Student: What is the target?

Tutor: It is a MarR family winged helix-turn-helix transcriptional regulator from Brevibacterium, or possibly one domain of it.

Student: Here is the target sequence: MPHGDQMYPEFFRLVRRMQQRHAQLWAAGDIPITRVQFVALRTLVGKPGIEPVELARLLEIDKATLAGVLSRLEATGNIRREVVPSDRRRRLLFVTDAGRKLVADFEPVTIEINRRLFAPVSESQMRELLRLISYVADEGSE

And here is the starting binder, a 65-residue minibinder: SVQFVMDLIRGLKKIFVNDQFVDILVELYKLTKNKELRRFIYNRLRDFNENGARKAEELIKEYGL

Predicted structure:
């Protein structure tokens, strides 16, 4: 444990506070779907016709969580599923016109959320933060 | 450790749901000497979107894996 037990746990607590602030800004942005639903939808815009197992892999979430995400997106008309003709247990995922419009309409809002979250941090300060993070990854590389 | 940074990147993905994540990963790739982290970043850029995949190939060509 570098510098005793306090430094790394405190750092991750700060990251979680940033995630909480992000969630607050998301709610204030009036985006009609959750963050995970948005990321799933946007991913499908770029990768039409993939199966749920591949989407779960790309999003790094478990299968049960994804099932709920897909059910909600389908129920609100943002995606559709097509049965694989040769294997009716398999489903291919596609975004509807409504889903594509939702991503296009709200992606700028997601960018503004991040601008607000990092408003007190200049570009040079962000670059220095990333440099310091790289040193943690490069330990023993002096 | 490199695992600490990989975990941080997973957390940042929850905040940066757009091409700002691509920008962060590209910068980290350039800054790190750690090959495991570079491979981790490459894979995530490739899988993120078309822009990320394009950036991943550019990084390997210019900086190596």
């Amino acid at each position: 444990m570098p510098h005793g037990d306090q430094m790394y746990p405190e750092f991750f607590r700060l990251v979680r506070r940033m995630q909480q602030r992000h969630a607050q800004l998301w709610a204030a942005g009036d985006i009609p779907i959750t963050r995970v639903q948005f990321v799933a939808l946007r991913t499908l815009v770029g990768k039409p016709g993939i199966e749920p197992v591949e989407l779960a892999r790309l999003l790094e979430i478990d299968k049960a969580t994804l099932a709920g995400v897909l059910s909600r997106l389908e129920a609100t008309g943002n995606i559709r599923r097509e049965v694989v003709p040769s294997d009716r247990r398999r489903r291919l995922l596609f975004v509807t016109d409504a889903g594509r419009k939702l991503v296009a309409d709200f992606e700028p809002v997601t960018i503004e959320i991040n601008r607000r979250l990092f408003a007190p941090v200049s570009e040079s300060q962000m670059r220095e933060l990333l440099r310091l993070i790289s040193y943690v990854a490069d330990e023993g590389s002096e | 450790s490199v695992q600490f940074v990989m975990d941080l990147i997973r957390g940042l993905k929850k905040i940066f749901v757009n091409d700002q994540f691509v920008d962060i990963l590209v910068e980290l790739y350039k800054l790190t000497k750690n090959k495991e982290l570079r491979r981790f970043i490459y894979n995530r850029l490739r899988d993120f979107n078309e822009n990320g995949a394009r950036k991943a190939e550019e990084l390997i060509k210019e900086y190596g894996l």

Where is the site?

Tutor: It is mostly helical, and includes the target's His22, Trp26, Arg35 to Arg42, Arg57 to Glu60, and a long stretch from Glu107 to Asp138. The structures are modeled rather than measured, so every effect on binding is a prediction too. Each step mutates the working design, the best so far, and is compared with it.

Student: After F4Q, how well does the binder bind?

Tutor: Probably less well than before. The binder's Phe4, in its first helix, rests against the target's Phe11, Phe12 and Val136. With glutamine, the model cannot place the binder reliably. A polar amide is presumably a poor substitute for a ring among those greasy side chains. Phe4 stays.

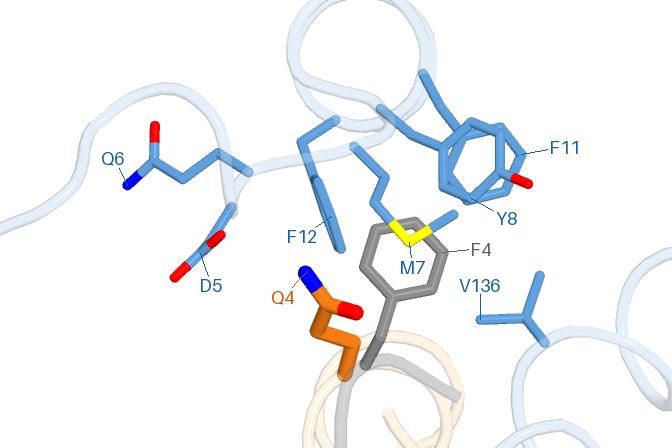
F4Q near the target's Phe11, Phe12 and Val136, with the old side chain gray, the new one orange and target residues blue. In every panel, a dashed line is a polar contact in that particular model; the text goes by what most predictions agree on, which may be fewer bonds.

Student: Would F16S count as an affinity-maturing change?

Tutor: No, it sharply erodes predicted affinity. Phe16, in the loop after the binder's first helix, lies against the target's Asn114 and Phe118. The serine variant has no trustworthy pose, possibly because so small and polar a residue cannot cover that surface. We keep Phe16.

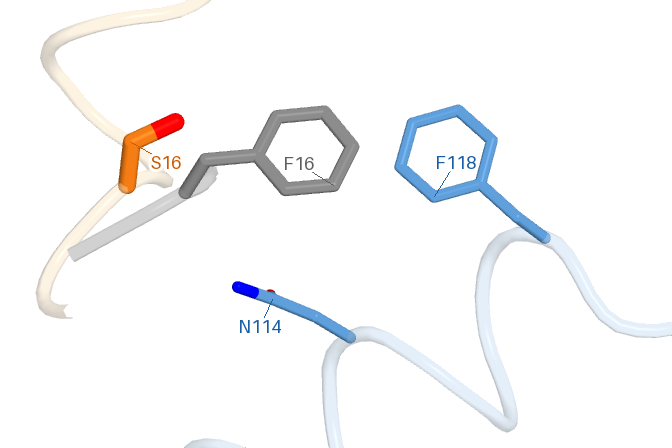
F16S beside the target's Asn114 and Phe118.

Student: Should I prioritize S1R with L8A when choosing binders to make?

Tutor: No, deprioritize the pair; predicted binding falls steeply. The binder's Ser1 hydrogen-bonds to the target's Val136, backbone to backbone, while Leu8 in the first helix touches the target's Phe11 and Ile133. The double mutant's placement is uncertain. Alanine could leave a hydrophobic gap, or arginine could disturb the terminus, but their effects cannot be separated. Neither is kept.

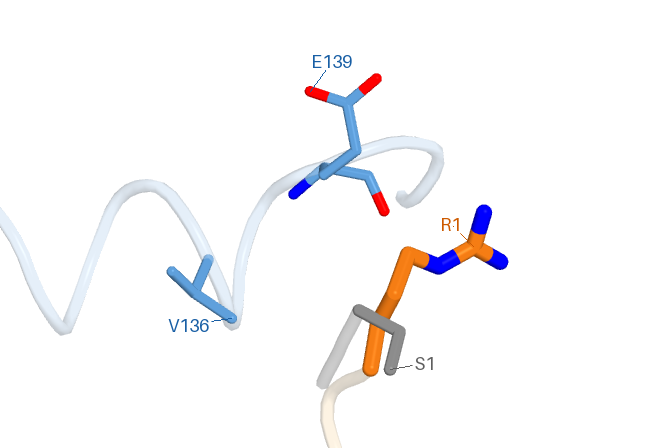
S1R near the target's Val136 and Glu139.

Student: Does F48Y weaken the interaction?

Tutor: No, the modeled interaction tightens. Phe48, in the binder's third helix, leans on the target's Arg42, and tyrosine hydrogen-bonds to it instead. The hydroxyl plausibly gives that charged group a better partner than a bare ring.

Elsewhere, the binder's Asp47 gains a backbone hydrogen bond to the target's Lys47, and its Arg46 no longer sits close to the like-charged target Arg57. The binder's Val17 does lose a backbone bond to Arg42, and its Gln20 loses packing against the target's Asn114. F48Y joins the working design.

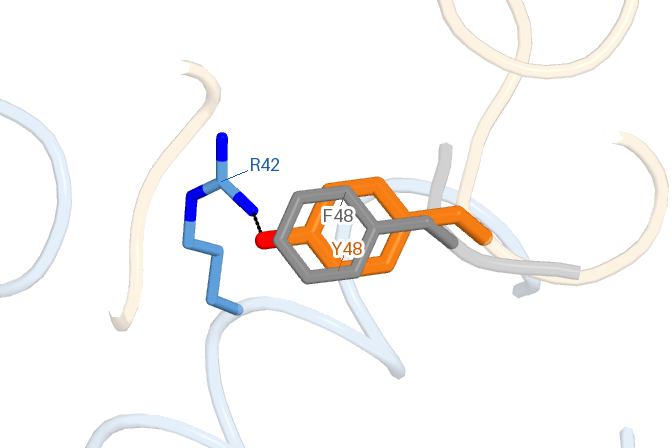
F48Y beside the target's Arg42.

Student: How well does it bind after D19N?

Tutor: Probably far less well. Asp19, in the binder's second helix, forms a salt bridge with that same Arg42. Asparagine has nearly the same shape but no charge, and the model no longer settles on a pose. That suggests the negative charge itself matters, so Asp19 remains.

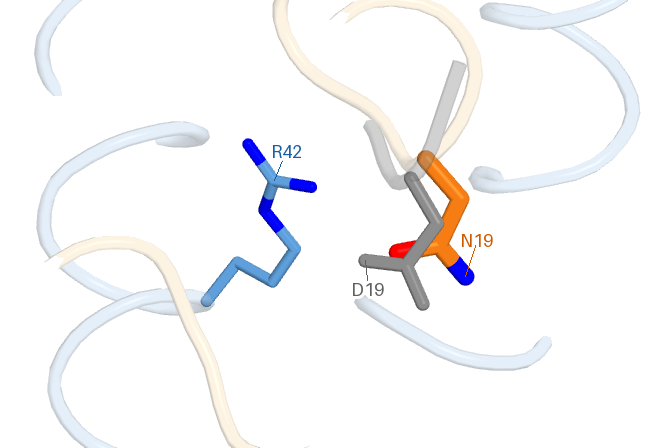
D19N beside the target's Arg42.

Student: Would F16L mature affinity?

Tutor: No, computed affinity drops a long way. Leucine is hydrophobic, yet replacing the ring that meets the target's Asn114 and Phe118 again leaves the complex uncertain. Greasiness alone appears insufficient, and the working design is unchanged.

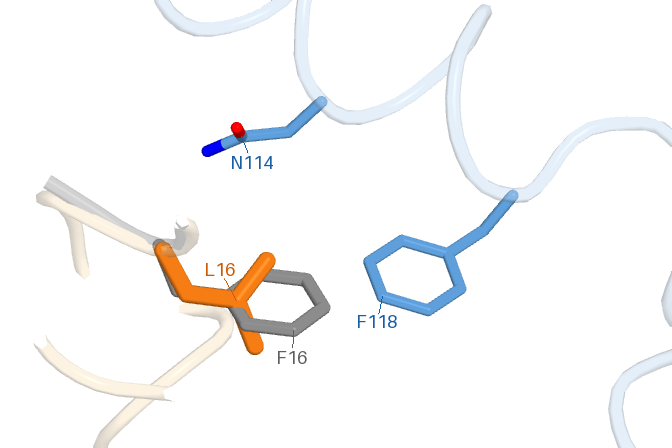
F16L beside the target's Asn114 and Phe118.

Student: Is N18P one to prioritize?

Tutor: No, binding is expected to fall sharply. The binder's loop residue Asn18 hydrogen-bonds to the target's Thr110 and touches Ile111. No dependable pose emerges with proline, which cannot donate a hydrogen bond and restricts the backbone. Either could upset this loop, so we retain Asn18.

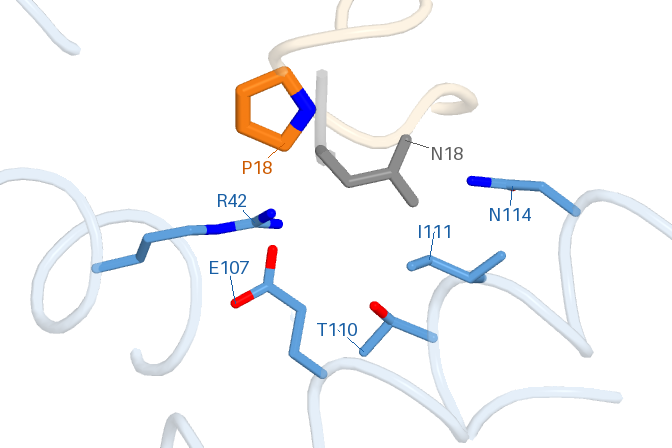
N18P near the target's Thr110, Ile111 and Asn114.

Student: Does N34E weaken the interaction?

Tutor: Yes, severely, according to the prediction. Asn34, in the loop after the binder's second helix, hydrogen-bonds to the backbone of the target's Ala137, and its own backbone bonds to Asp138. With glutamate, the binder's position becomes doubtful. A longer, negative side chain may fit badly beside the acidic Asp138. Asn34 stays.

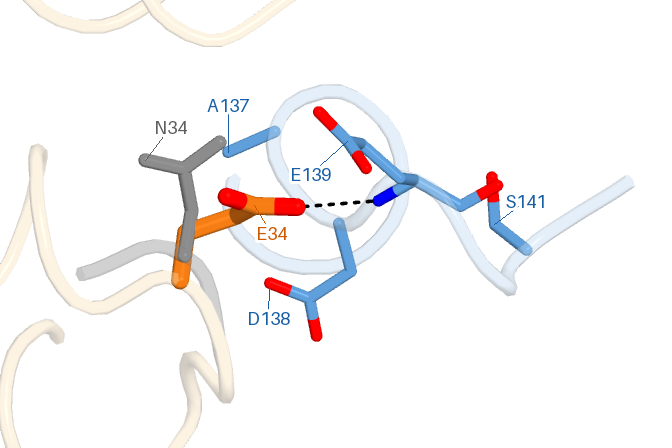
N34E near the target's Ala137, Asp138 and Glu139.

Student: After R10K and G11S together, how well does it bind?

Tutor: Probably better than before. Both are in the binder's first helix. Lys10 only grazes the target's Glu60, as arginine does. Gly11 makes a backbone hydrogen bond to the target's Gln19, whereas Ser11 just brushes Phe12, Val15 and Gln19. These contacts do not explain the gain, and neither mutation can take the credit alone. Both are carried forward.

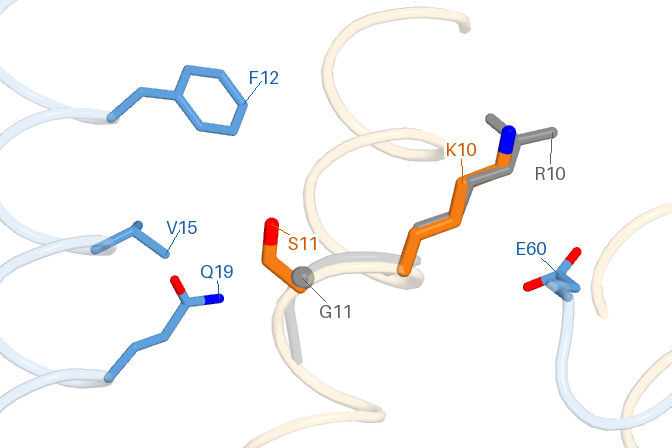
R10K and G11S with the target's Phe12, Val15, Gln19 and Glu60.

Student: Would K14Y be considered affinity-maturing?

Tutor: Yes, it improves predicted affinity. Lys14, late in the binder's first helix, lies against the target's Arg35, another positive residue. Tyrosine instead nestles against the target's Val36 and Val39 and hydrogen-bonds to the backbone of Leu59. A ring with a polar tip seems well matched to a hydrophobic patch edged by exposed backbone.

The binder's Lys10 also settles against Glu60, and its Ile15 gains a backbone bond to the target's Asn114, though its Leu8, Ile15 and Val17 lose contact with the target's Phe11, Met18 and Arg35, respectively. K14Y enters the working design.

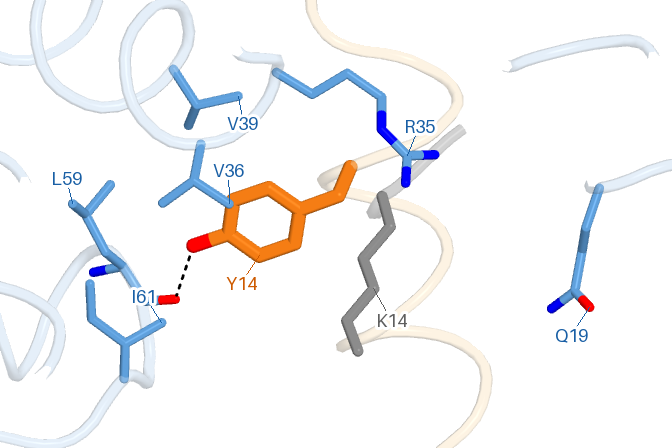
K14Y among the target's Arg35, Val36, Val39 and Leu59.

Student: Should I prioritize F16K?

Tutor: No, deprioritize it; modeled binding falls heavily. A flexible, charged chain replaces the ring against the target's Asn114 and Phe118, and the model offers no convincing arrangement. Like serine and leucine, lysine lacks the broad aromatic face that this spot seems to need. Phe16 is retained.

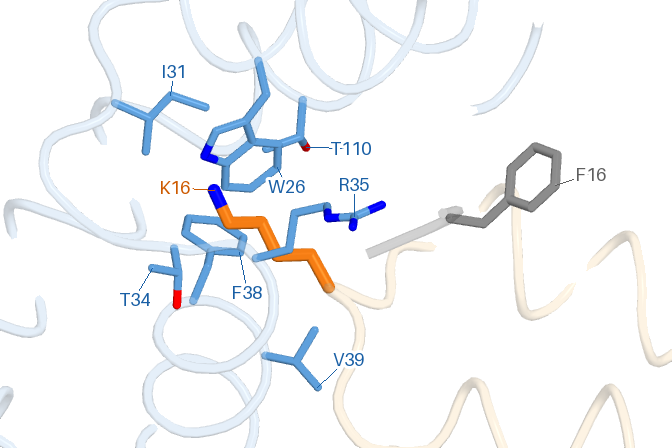
F16K, laid onto the earlier design's pose, with the target's Trp26, Phe38, Val39 and Thr110.

Student: Does K13L weaken the interaction?

Tutor: Yes, it is predicted to. Lys13, in the binder's first helix, touches the target's Val39, hydrogen-bonds to the Leu58 backbone and forms a salt bridge with Glu60. Leucine keeps the Val39 contact and adds Leu59, but gives up both polar bonds. The extra packing apparently does not repay that loss, so we keep lysine.

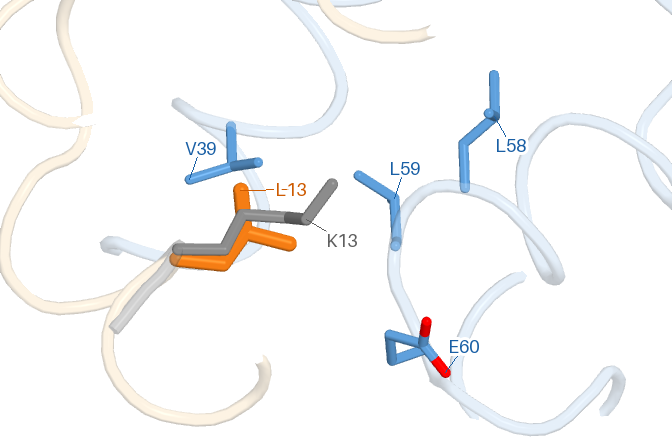
K13L with the target's Val39, Leu58, Leu59 and Glu60.

Student: After E27L, how well does it bind?

Tutor: Probably less well. Glu27, in the binder's second helix, rests against the target's Arg127 and Leu130 and pairs its charge with Arg127. Leucine touches both residues, and the binder's Asn34 gains packing against the target's Ala137, but the salt bridge is gone. That is the likely cost, and Glu27 stays.

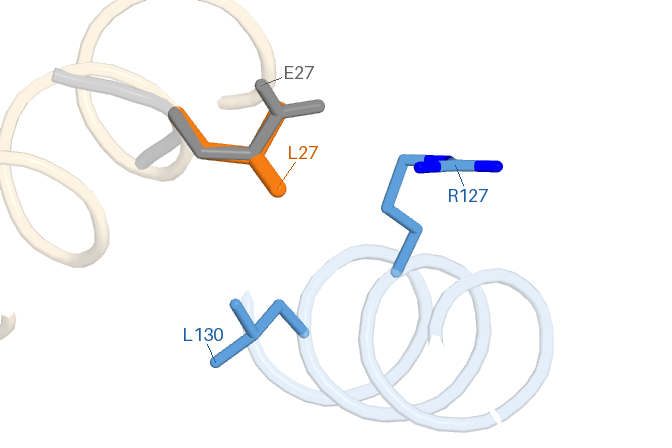
E27L beside the target's Arg127 and Leu130.

Student: Would F16L mature affinity now that the first helix has changed?

Tutor: No, it again greatly erodes predicted affinity. This time there is a pose to inspect: Leu16 reaches the target's Phe118 but loses Asn114, while the binder's Leu8 regains the target's Phe11. This supports the idea that the ring is needed to span both Asn114 and Phe118. Phe16 remains.

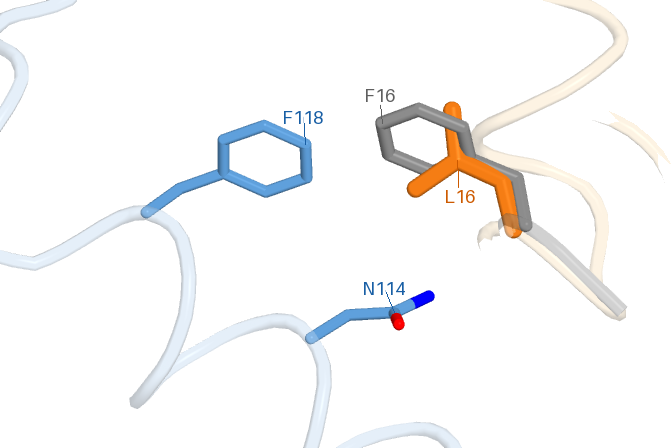
F16L in the updated binder, beside the target's Asn114 and Phe118.

Student: Should K10E be a priority?

Tutor: No, expected binding falls a great deal. The binder's Lys10 lies against the target's Glu60, and glutamate keeps that contact while bringing two negative charges together. The binder's Lys13 also loses its salt bridge to Glu60, and its Ile24 loses contact with the target's Leu130. Repulsion probably unsettles the neighborhood, so Lys10 is kept.

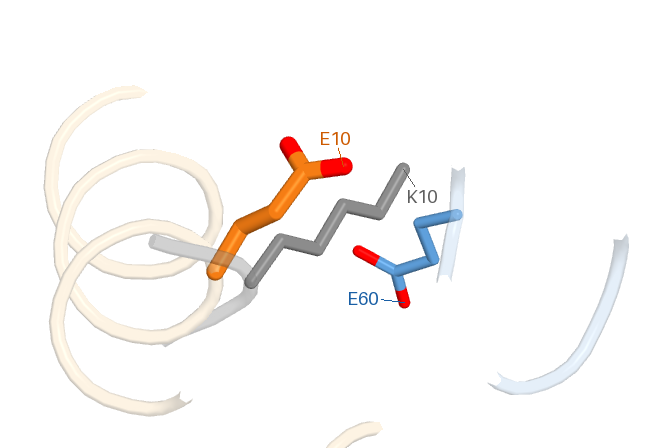
K10E beside the target's Glu60.

Student: Do Q20F and K33H together weaken the interaction?

Tutor: Yes, the computed interaction is much weaker. Gln20, in the binder's second helix, hydrogen-bonds to the target's Asn114, whereas phenylalanine only rests against Asn114 and Arg115. In the binder's following loop, His33 preserves Lys33's backbone bond to the target's Asp138.

The binder's Ile15, Val17 and Asn18 gain contacts, but its Asp19 loses the salt bridge to the target's Arg42, its Leu8 leaves Ile133, and its Asp47 loses the bond to Lys47. The lost polar bonds may explain the drop, though neither mutation can be blamed alone. Both are discarded.

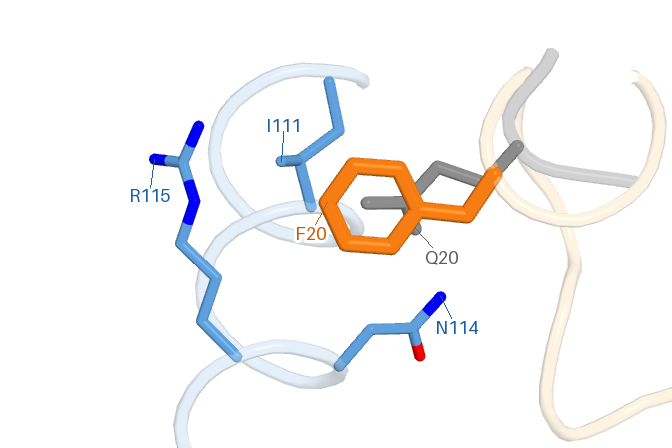
Q20F near the target's Ile111, Asn114 and Arg115.

Student: How well does it bind after L28F?

Tutor: Probably about as well as before. Leu28, in the binder's second helix, touches the target's Leu130. Phenylalanine reaches Ile133 too, but the binder's Ile24 loses its own contact with Leu130. The gain and loss may cancel, and the working design keeps leucine.

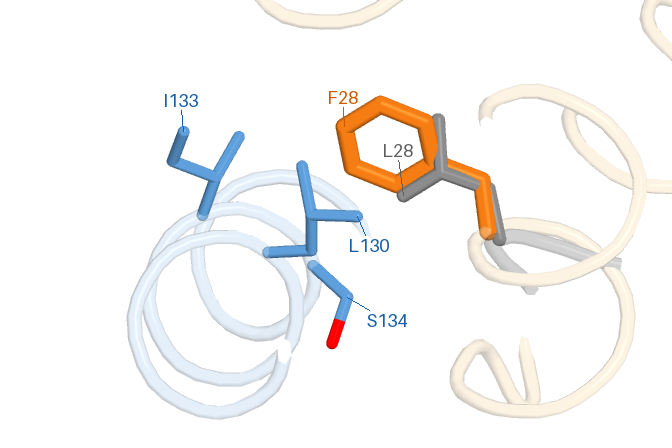
L28F near the target's Leu130, Ile133 and Ser134.

Student: Would L31D be an affinity-maturing change?

Tutor: No, predicted affinity stays about flat. Leu31, late in the binder's second helix, contacts the target's Leu130 and Arg131. Aspartate keeps only Arg131, with no salt bridge modeled. Perhaps the nearby positive charge offsets the lost hydrophobic contact, or this position contributes little. Leu31 stays.

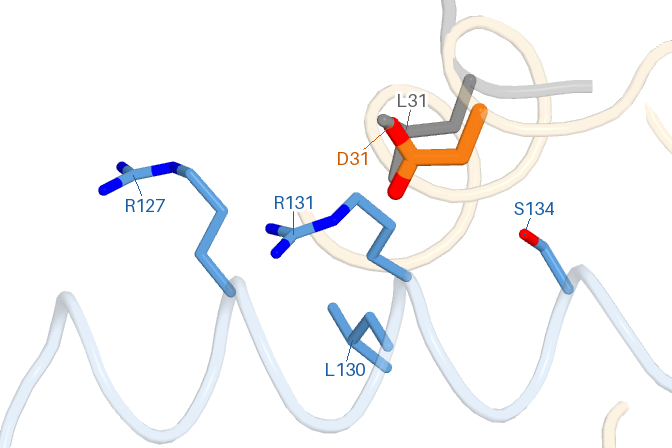
L31D near the target's Arg127, Leu130 and Arg131.

Student: Should I prioritize E27F with L28Q?

Tutor: No, deprioritize them; predicted binding falls. The binder's Phe27 still touches the target's Arg127 and Leu130 but cannot form the salt bridge. Gln28 trades packing against Leu130 for a hydrogen bond to its backbone, and the binder's Lys10 gains a salt bridge to the target's Glu60. The result echoes E27L, although either mutation could contribute here. Neither is adopted.

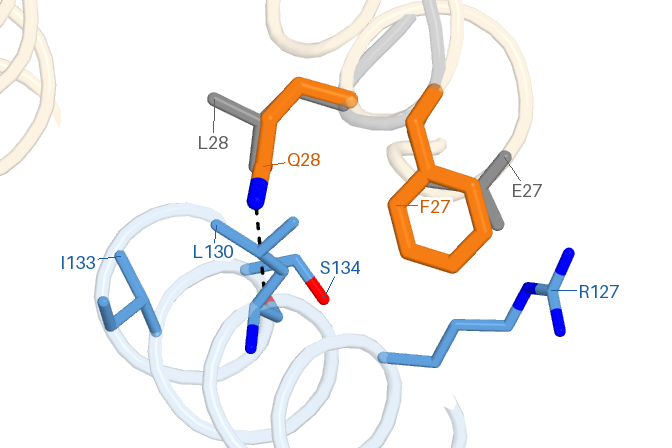
E27F and L28Q with the target's Arg127, Leu130, Ile133 and Ser134.

Student: Which design is best overall?

Tutor: The one carrying R10K, G11S, K14Y and F48Y. It is predicted to bind far better than the start, and its interface is modeled with confidence. Its sequence is: SVQFVMDLIKSLKYIFVNDQFVDILVELYKLTKNKELRRFIYNRLRDYNENGARKAEELIKEYGL

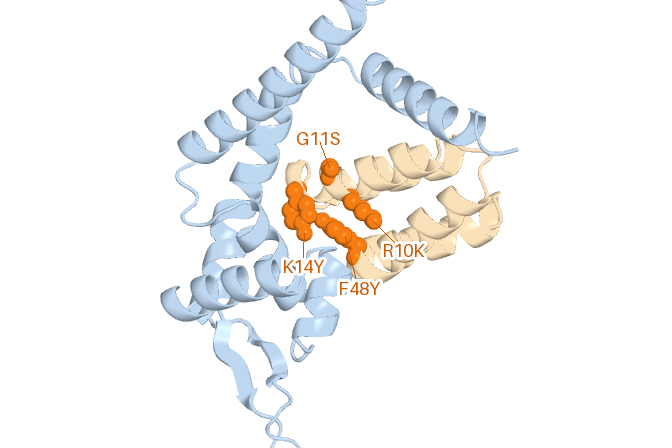
The whole final complex, with the target pale blue, the binder pale orange and side chains that differ from the start as orange spheres.

Student: So what does this target want from a binder?

Tutor: The predictions favor an aromatic ring at binder position 16, spanning the target's Asn114 and Phe118; serine, leucine and lysine all fare much worse. They favor tyrosines that can hydrogen-bond, with Tyr14 lying against the target's Val36 and Val39 and bonding to the Leu59 backbone, and Tyr48 meeting Arg42.

They also favor complementary charges: the binder's Asp19 against the target's Arg42, Glu27 against Arg127, and Lys13 and Lys10 near Glu60, with Lys10 arriving alongside Ser11. In the binder's loops, Asn18 and Asn34 supply hydrogen bonds to the target's Thr110 and Ala137. Phe4 is preferred over glutamine in the starting design, although its contacts do not persist in the final model. Positions 28 and 31 look more tolerant, accepting phenylalanine and aspartate, respectively.

The changes to avoid, by these predictions, are trading a salt bridge for hydrophobic contact, neutralizing Asp19, putting proline at position 18, and placing negative charge beside the target's Glu60 or Asp138.